# Fitting a nanobody to a CheY-like receiver domain

A protein surface that mixes hydrophobic and charged side chains poses a double problem. A binder has to cover the nonpolar atoms closely while offering partners to the polar groups it shields from water. The target here presented such a surface: the CheY-like receiver domain of a Desulfocurvibacter africanus response regulator that also contains AAA-type ATPase and DNA-binding domains.

Target sequence: MKPSIPWRILVTDRNPRVRRLLCRELEREGFRVLSASGWSEIARAMDNGVDCVVMDLNLPSQAGQDGAVLLEQLKRNSPDVPVVVHAFSSEEALEAGTLRLASAVVEKSGNTEDLKAAVRRVLAHGSGGRKA

Starting nanobody: EVQLVESGGGLVQPGGSLRLSCAASDYTVIFALMGWYRQAPGKGREFVAAISRKGFTFYADSVKGRFTISRDNSKNTVYLQMNSLRAEDTAVYYCAAEPLSSYGFNYWGQGTQVTVSS

Co-folded model of the target and the binder:
Amino acid sequence: MKPSIPWRILVTDRNPRVRRLLCRELEREGFRVLSASGWSEIARAMDNGVDCVVMDLNLPSQAGQDGAVLLEQLKRNSPDVPVVVHAFSSEEALEAGTLRLASAVVEKSGNTEDLKAAVRRVLAHGSGGRKA
Amino acid sequence: EVQLVESGGGLVQPGGSLRLSCAASDYTVIFALMGWYRQAPGKGREFVAAISRKGFTFYADSVKGRFTISRDNSKNTVYLQMNSLRAEDTAVYYCAAEPLSSYGFNYWGQGTQVTVSS
Repeated sequence: MKPSIPWRILVTDRNPRVRRLLCRELEREGFRVLSASGWSEIARAMDNGVDCVVMDLNLPSQAGQDGAVLLEQLKRNSPDVPVVVHAFSSEEALEAGTLRLASAVVEKSGNTEDLKAAVRRVLAHGSGGRKA
Repeated sequence: EVQLVESGGGLVQPGGSLRLSCAASDYTVIFALMGWYRQAPGKGREFVAAISRKGFTFYADSVKGRFTISRDNSKNTVYLQMNSLRAEDTAVYYCAAEPLSSYGFNYWGQGTQVTVSS
């Protein structure tokens, strides 16, 4: 819970235009948004801590990393940070084992309202303290 | 002044294994990322693997499943376990590090030779 400081949201997506859109829309919600365009930025953001991650499971494989591997590492290394997966439902549902690690799964669409609601929901669940 | 010192290179047969180590000379310097690059004769330097302070790992596609990177923050040391080595893994392997204060691998070791030959 960080009532006096904006929640820090890490955004990564395979499409840079989507990444820019999500950053803009989440900033309008009052969040402090960190955008990662490559694995070095992702690694630094995760190490320094964020309050929520919005991620695409099919990130570019530049430097050999994909979103499913990153999600598994995140939950192992930072289990208290909620992760919202932003995915096309038809293909990414086939990776159900990986998706069970996510705090929410939101279908990619032409507007961001469902994503914003999911981010607010997962942050609210964490604001009362960590469950054992 | 911080130096990165590699060790563990050598000559090995195909299918063999080597473990590279790289220690920073000043363990009070904190690196955001430590990792490995390699350069084969006549080629540019290419990324192999990197690891963050809290253990997020990144690998080049050509080494996934065969190489494992790890890091001991108390010793300011990064390791590369190389299994199932192939002739195309022959290269000089360079330890590299990114400081907390800036992006980009700005610290480099002198390199250690890895040769995979029948």

All structures were predicted, and all changes in binding were computed from them rather than measured. Numbering is sequential along each chain, not by an antibody scheme. Substitutions were always in the binder, and each variant was compared with the baseline, the best design up to that point.

## Phe56Leu and Phe58Leu

Two CDR2 phenylalanines became leucines. Phe56 had rested against target Met46, Gln73, Leu74 and Asn77, and Phe58 against target Trp39, Ala43 and Gln65.

The variant ranked far better and became the baseline. Leu56 contacted target Trp39, Ala43, Leu70, Gln73 and Leu74, while Leu58 met Trp39, Ala63 and Gln65. Binder Thr57 gained a backbone hydrogen bond to Trp39, although binder Phe47 lost contact with it. The smaller side chains probably let CDR2 settle around the tryptophan.

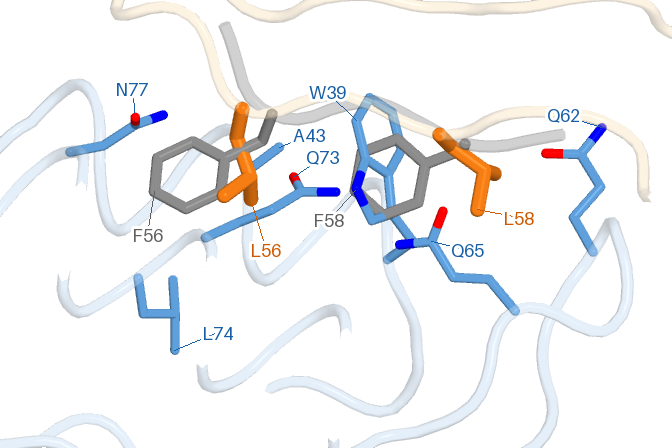
Phe56Leu and Phe58Leu, with old side chains in gray, new ones in orange, and target residues including Trp39, Gln65 and Leu74 in blue. Here and below, any dashes link polar atoms that lie close in one sampled model; the description keeps to bonds found in a majority of the models.

## Ser52Leu and Gly55Arg

In CDR2, Ser52 had hydrogen-bonded to target Asp47, and the Gly55 backbone to target Asn77. Replacing them with leucine and arginine ranked far worse. No reliable binding arrangement emerged, so explanations remained tentative: leucine lacked serine's hydroxyl, and either larger residue may have crowded the turn.

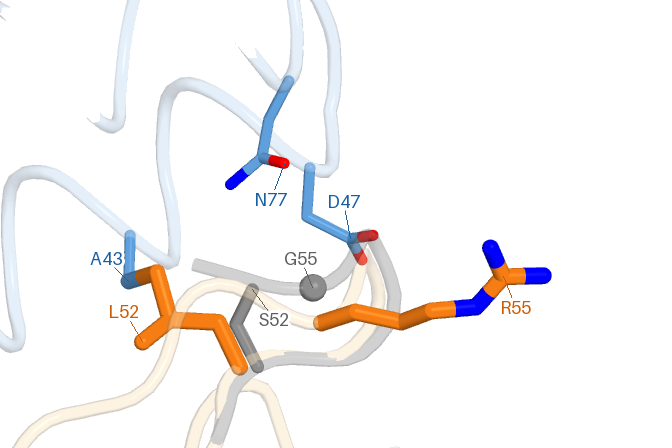
Ser52Leu and Gly55Arg beside target Ala43, Asp47 and Asn77.

## Arg53Lys and Ser102Asp

Both replaced residues had made backbone hydrogen bonds, Arg53 in CDR2 to target Asp47 and Ser102 in CDR3 to target Arg44. This pair ranked worse. Both bonds survived and Lys53 also leaned on Asp47, but binder Thr57 lost a backbone bond to target Gln65. The local contacts did not explain the decline.

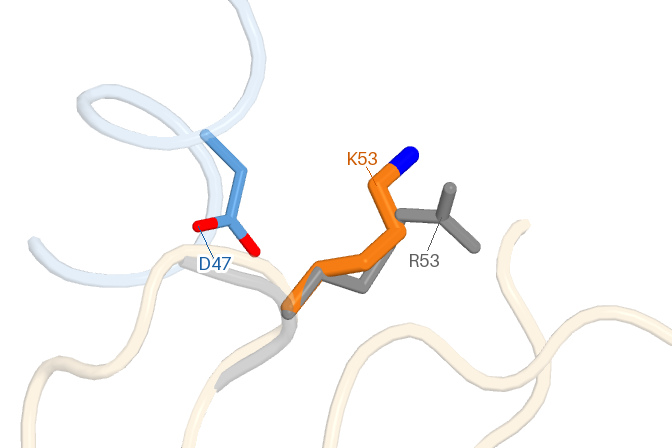
Arg53Lys next to target Asp47.

## Pro99Ile and Ser102Gly

These substitutions altered two CDR3 residues whose backbones had bonded to target Arg44. The result ranked far worse. The binder shifted, Ile99 found no lasting contact, and Gly102 only grazed Arg44. Binder Ala32 and Tyr103 also came away from that arginine. Removing proline and adding glycine may have loosened the loop that held it.

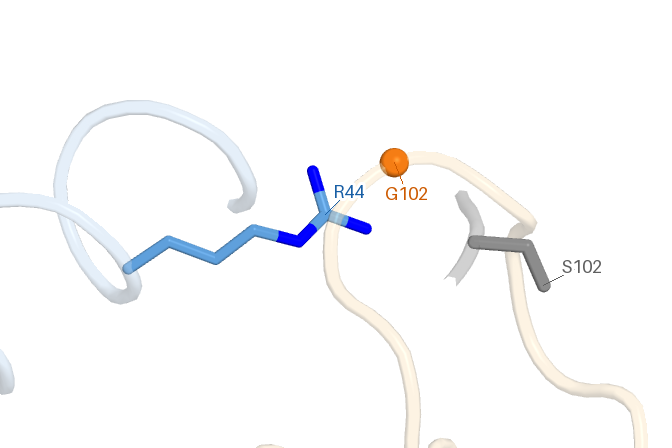
Ser102Gly next to target Arg44.

## Ser52Leu and Leu58His

Leucine replaced Ser52, a partner of target Asp47, and histidine replaced Leu58, which had touched target Trp39, Ala63 and Gln65. The variant ranked far worse and could not be placed with confidence. A lost hydrogen bond, a polar ring in a largely nonpolar contact, or both could have been responsible.

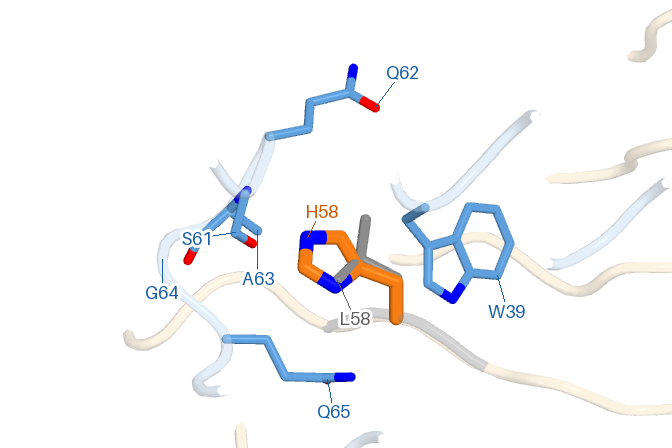
Leu58His laid onto the baseline pose, near target Trp39, Ala63 and Gln65.

## Ala32Asp and Glu98Asp

Ala32 in CDR1 and Glu98 in CDR3 had both touched target Arg44, the glutamate forming a salt bridge. With aspartate at both positions, the design ranked far worse and its placement was uncertain. Extra negative charge near arginine can look attractive, but burying it may have cost more than it returned, and the shorter acid had less reach.

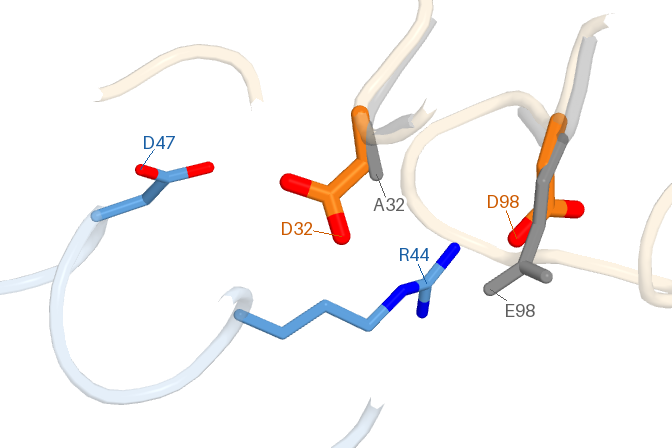
Ala32Asp and Glu98Asp overlaid on the baseline pose, with target Arg44 and Asp47.

## Lys54His, Glu98Asp and Tyr103Asp

Lys54 in CDR2 had packed against and hydrogen-bonded to target Asp47, while Glu98 and Tyr103 in CDR3 had flanked target Arg44. Together the substitutions ranked far worse.

His54 still bonded to Asp47 and Asp98 kept the salt bridge, but Asp103 had no stable partner. Binder Ala32 lost Arg44, and binder Ser52 and Arg53 lost their bonds to Asp47. The salt bridge alone apparently could not make up for the surrounding losses.

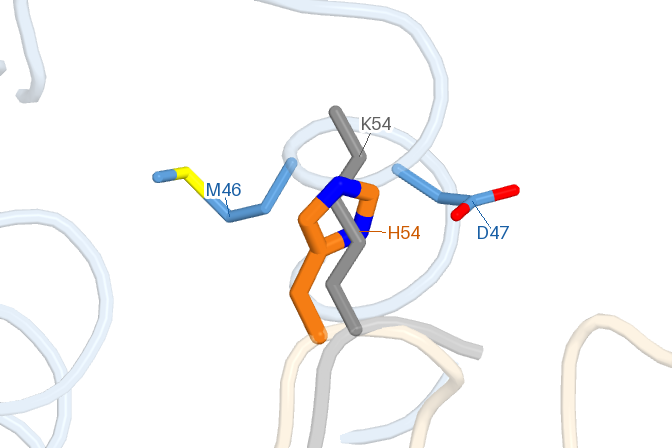
Lys54His beside target Met46 and Asp47.

## Ala32Leu, Leu56Val and Thr57Lys

Ala32 had touched target Arg44, Leu56 had occupied the hydrophobic patch around target Trp39 and Leu70, and Thr57 had hydrogen-bonded to target Trp39, Gln65 and Gln73. This combination ranked far worse, with no dependable pose. Crowding at 32, reduced reach at 56 and loss of the threonine hydroxyl were all plausible causes.

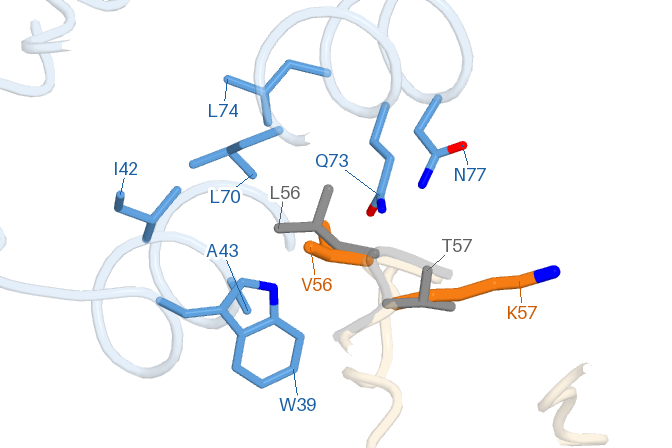
Leu56Val and Thr57Lys superimposed on the baseline pose, near target Trp39, Leu70 and Gln73.

## Leu33Ile, Lys54Gly and Gly55Gln

Leu33 in CDR1 had lain against target Trp39 and Ser40. In the CDR2 turn, Lys54 had engaged target Asp47, and Gly55 target Asn77. The variant ranked better, and all three substitutions entered the baseline.

Ile33 touched only Trp39, while Gly54 and Gln55 kept backbone bonds to Asp47 and Asn77. Binder Ser52 lost its bond to Asp47, but binder Glu98 gained one to target Ser40, and binder Tyr103 regained contact with target Glu41. Subtle repacking may have helped CDR3, though no single substitution could be credited.

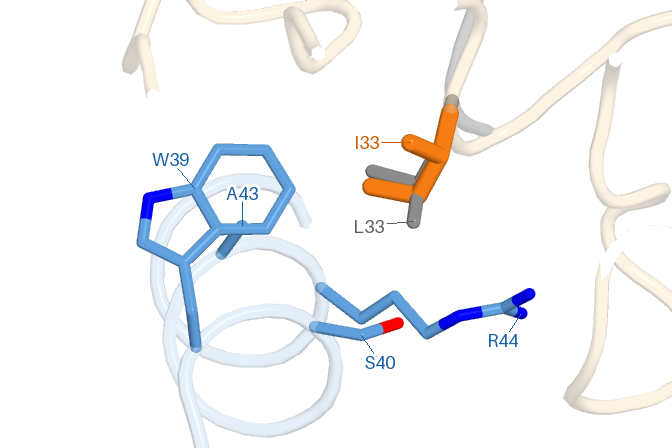
Leu33Ile among target Trp39, Ser40, Ala43 and Arg44.

## Gly54Thr, Leu58Val and Tyr103Gln

In the new baseline, Gly54 bonded to target Asp47, Leu58 touched target Trp39 and Gln65, and Tyr103 covered target Glu41 and Arg44. Changing all three ranked worse.

Thr54 rested on Asp47 and made its backbone bond to target Asn77. Val58 kept leucine's partners and added target Ala63, whereas Gln103 retained only Arg44. Binder Glu98 lost its bond to target Ser40, so reduced CDR3 contact may have contributed.

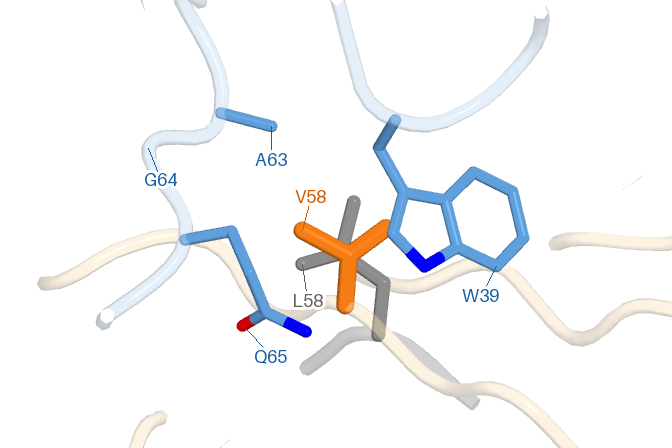
Leu58Val beside target Trp39, Ala63 and Gln65.

## Leu56Gln, Pro99Ala and Ser102Gly

Leu56 had nestled among target Trp39, Ala43, Leu70 and Gln73, and the Pro99 and Ser102 backbones had held target Arg44. The variant ranked far worse, yielding no trustworthy complex. A polar amide probably suited the hydrophobic patch poorly, and CDR3 may also have become too flexible.

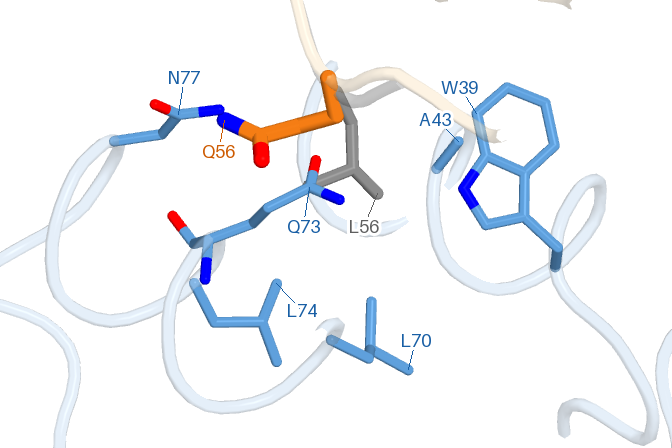
Leu56Gln laid onto the baseline pose, near target Trp39, Ala43 and Leu70.

## Ile51Val, Arg53Tyr and Leu58Phe

Within CDR2, Ile51 had just brushed target Trp39, the Arg53 backbone had bonded to target Asp47, and Leu58 had met target Trp39 and Gln65. These substitutions ranked far worse and left the pose unresolved. That was consistent with phenylalanine fitting poorly at 58, but the accompanying changes prevented a firm conclusion.

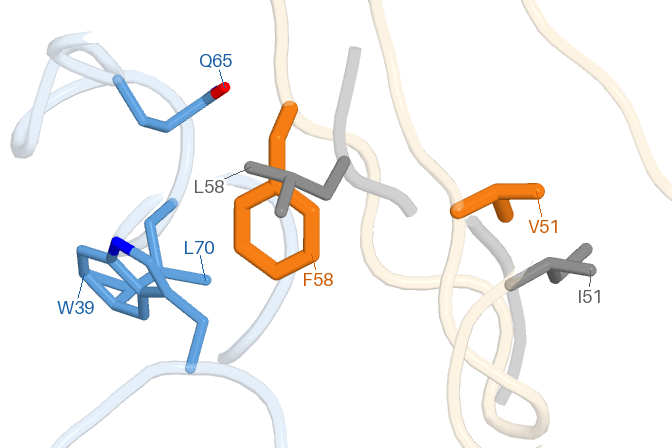
Leu58Phe and Ile51Val with target Trp39, Gln65 and Leu70.

## Ala32Asp, Leu58Tyr and Tyr103Arg

Ala32 and Tyr103 had both bordered target Arg44, and Leu58 had adjoined target Trp39. Their replacement ranked far worse, and no contacts could be assigned reliably. New charges may have disturbed the packing around Arg44, or tyrosine may have been too bulky at 58.

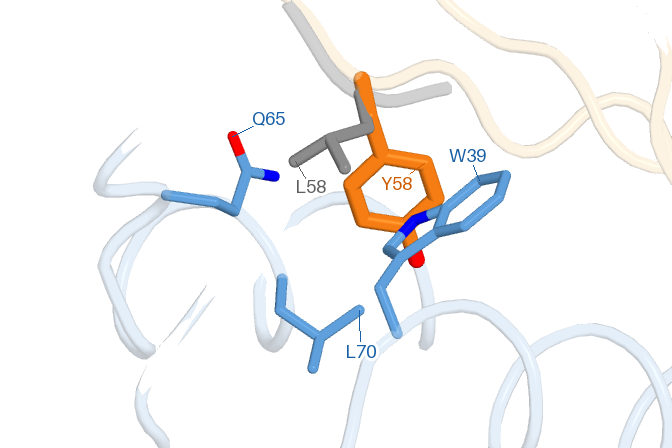
Leu58Tyr overlaid on the baseline pose, with target Trp39, Gln65 and Leu70.

## Ser52Thr and Gly54Pro

Ser52 had made only glancing contact with target Trp39, Ala43 and Asp47, while the Gly54 backbone had bonded to Asp47. The pair ranked far worse, without a convincing pose. Proline restricts backbone angles and has no amide hydrogen, so it may have disrupted the turn. Threonine's extra methyl group may also have lacked room.

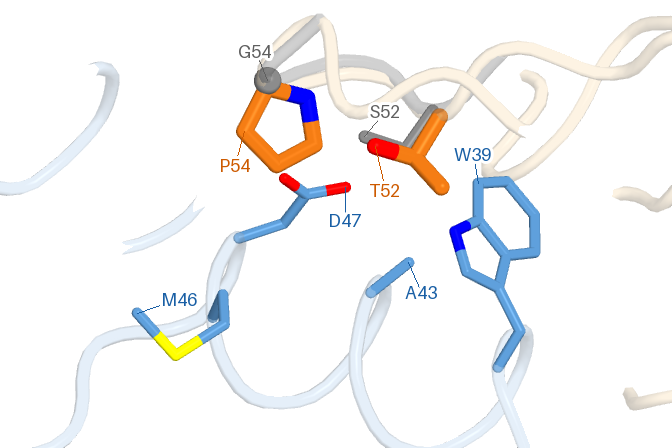
Ser52Thr and Gly54Pro superimposed on the baseline pose, near target Trp39, Ala43 and Asp47.

## Leu56Ser and Leu58Arg

Serine and arginine replaced the two CDR2 leucines that had pressed against target Trp39. This design ranked far worse, and its orientation was uncertain. A small polar residue and a long charged one probably could not supply the same hydrophobic cover.

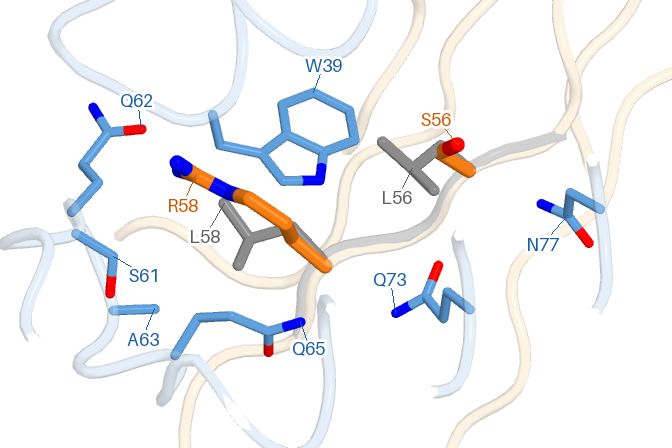
Leu56Ser and Leu58Arg laid onto the baseline pose, near target Trp39, Gln65 and Gln73.

## Leu56Tyr and Tyr103Lys

Leu56 had contacted target Trp39, Ala43, Leu70 and Gln73, and Tyr103 had spanned target Glu41 and Arg44. The variant ranked worse.

Tyr56 lost Leu70 but reached target Met46, Leu74 and Asn77 and hydrogen-bonded to target Ser78. Lys103 formed a salt bridge with Glu41 but left Arg44, and binder Thr57 lost a bond to Gln73. The new interactions apparently did not repay those they displaced.

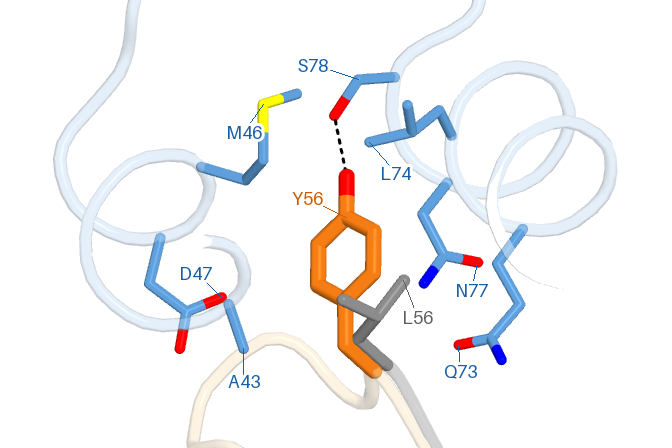
Leu56Tyr among target residues including Met46, Leu74, Asn77 and Ser78.

## The final design

The best design carried Leu33Ile, Lys54Gly, Gly55Gln, Phe56Leu and Phe58Leu. It ranked far better than the start, and its interface was predicted with confidence.

Final sequence: EVQLVESGGGLVQPGGSLRLSCAASDYTVIFAIMGWYRQAPGKGREFVAAISRGQLTLYADSVKGRFTISRDNSKNTVYLQMNSLRAEDTAVYYCAAEPLSSYGFNYWGQGTQVTVSS

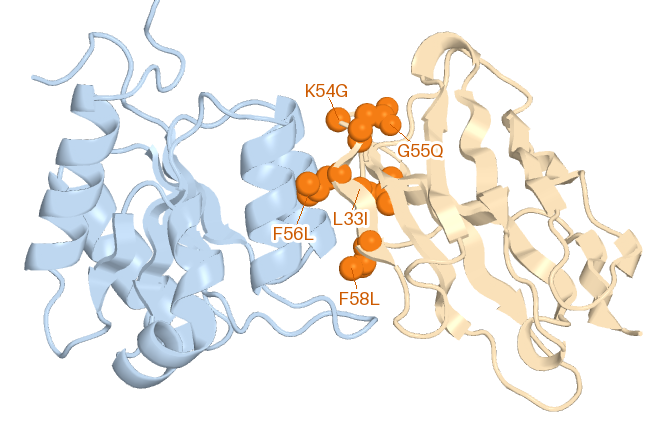
The whole final complex, with the target in pale blue, the binder in pale orange, and side chains that differ from the start as orange spheres.

## What the predictions favored

The predictions favored medium-sized aliphatic side chains around target Trp39: binder Leu56 and Leu58, supported by Ile33 and Ala50. Between the leucines, Thr57 supplied hydrogen bonds to target Trp39 and Gln73. Binder positions 53 to 55 met target Asp47 and Asn77 through their backbones, suggesting that the shape of this turn mattered.

Target Arg44 was the other focus. The favored binder gave it a salt bridge from Glu98, backbone bonds from Pro99, Leu100 and Ser102, and packing from small Ala32 and aromatic Tyr103.

The predictions disfavored designs with aromatic, polar or shorter residues at binder positions 56 and 58, larger residues at 32 or 52, proline at 54, aspartate at 98, or replacements of Pro99, Ser102 or Tyr103. Because every variant combined substitutions, each of these preferences remained an inference.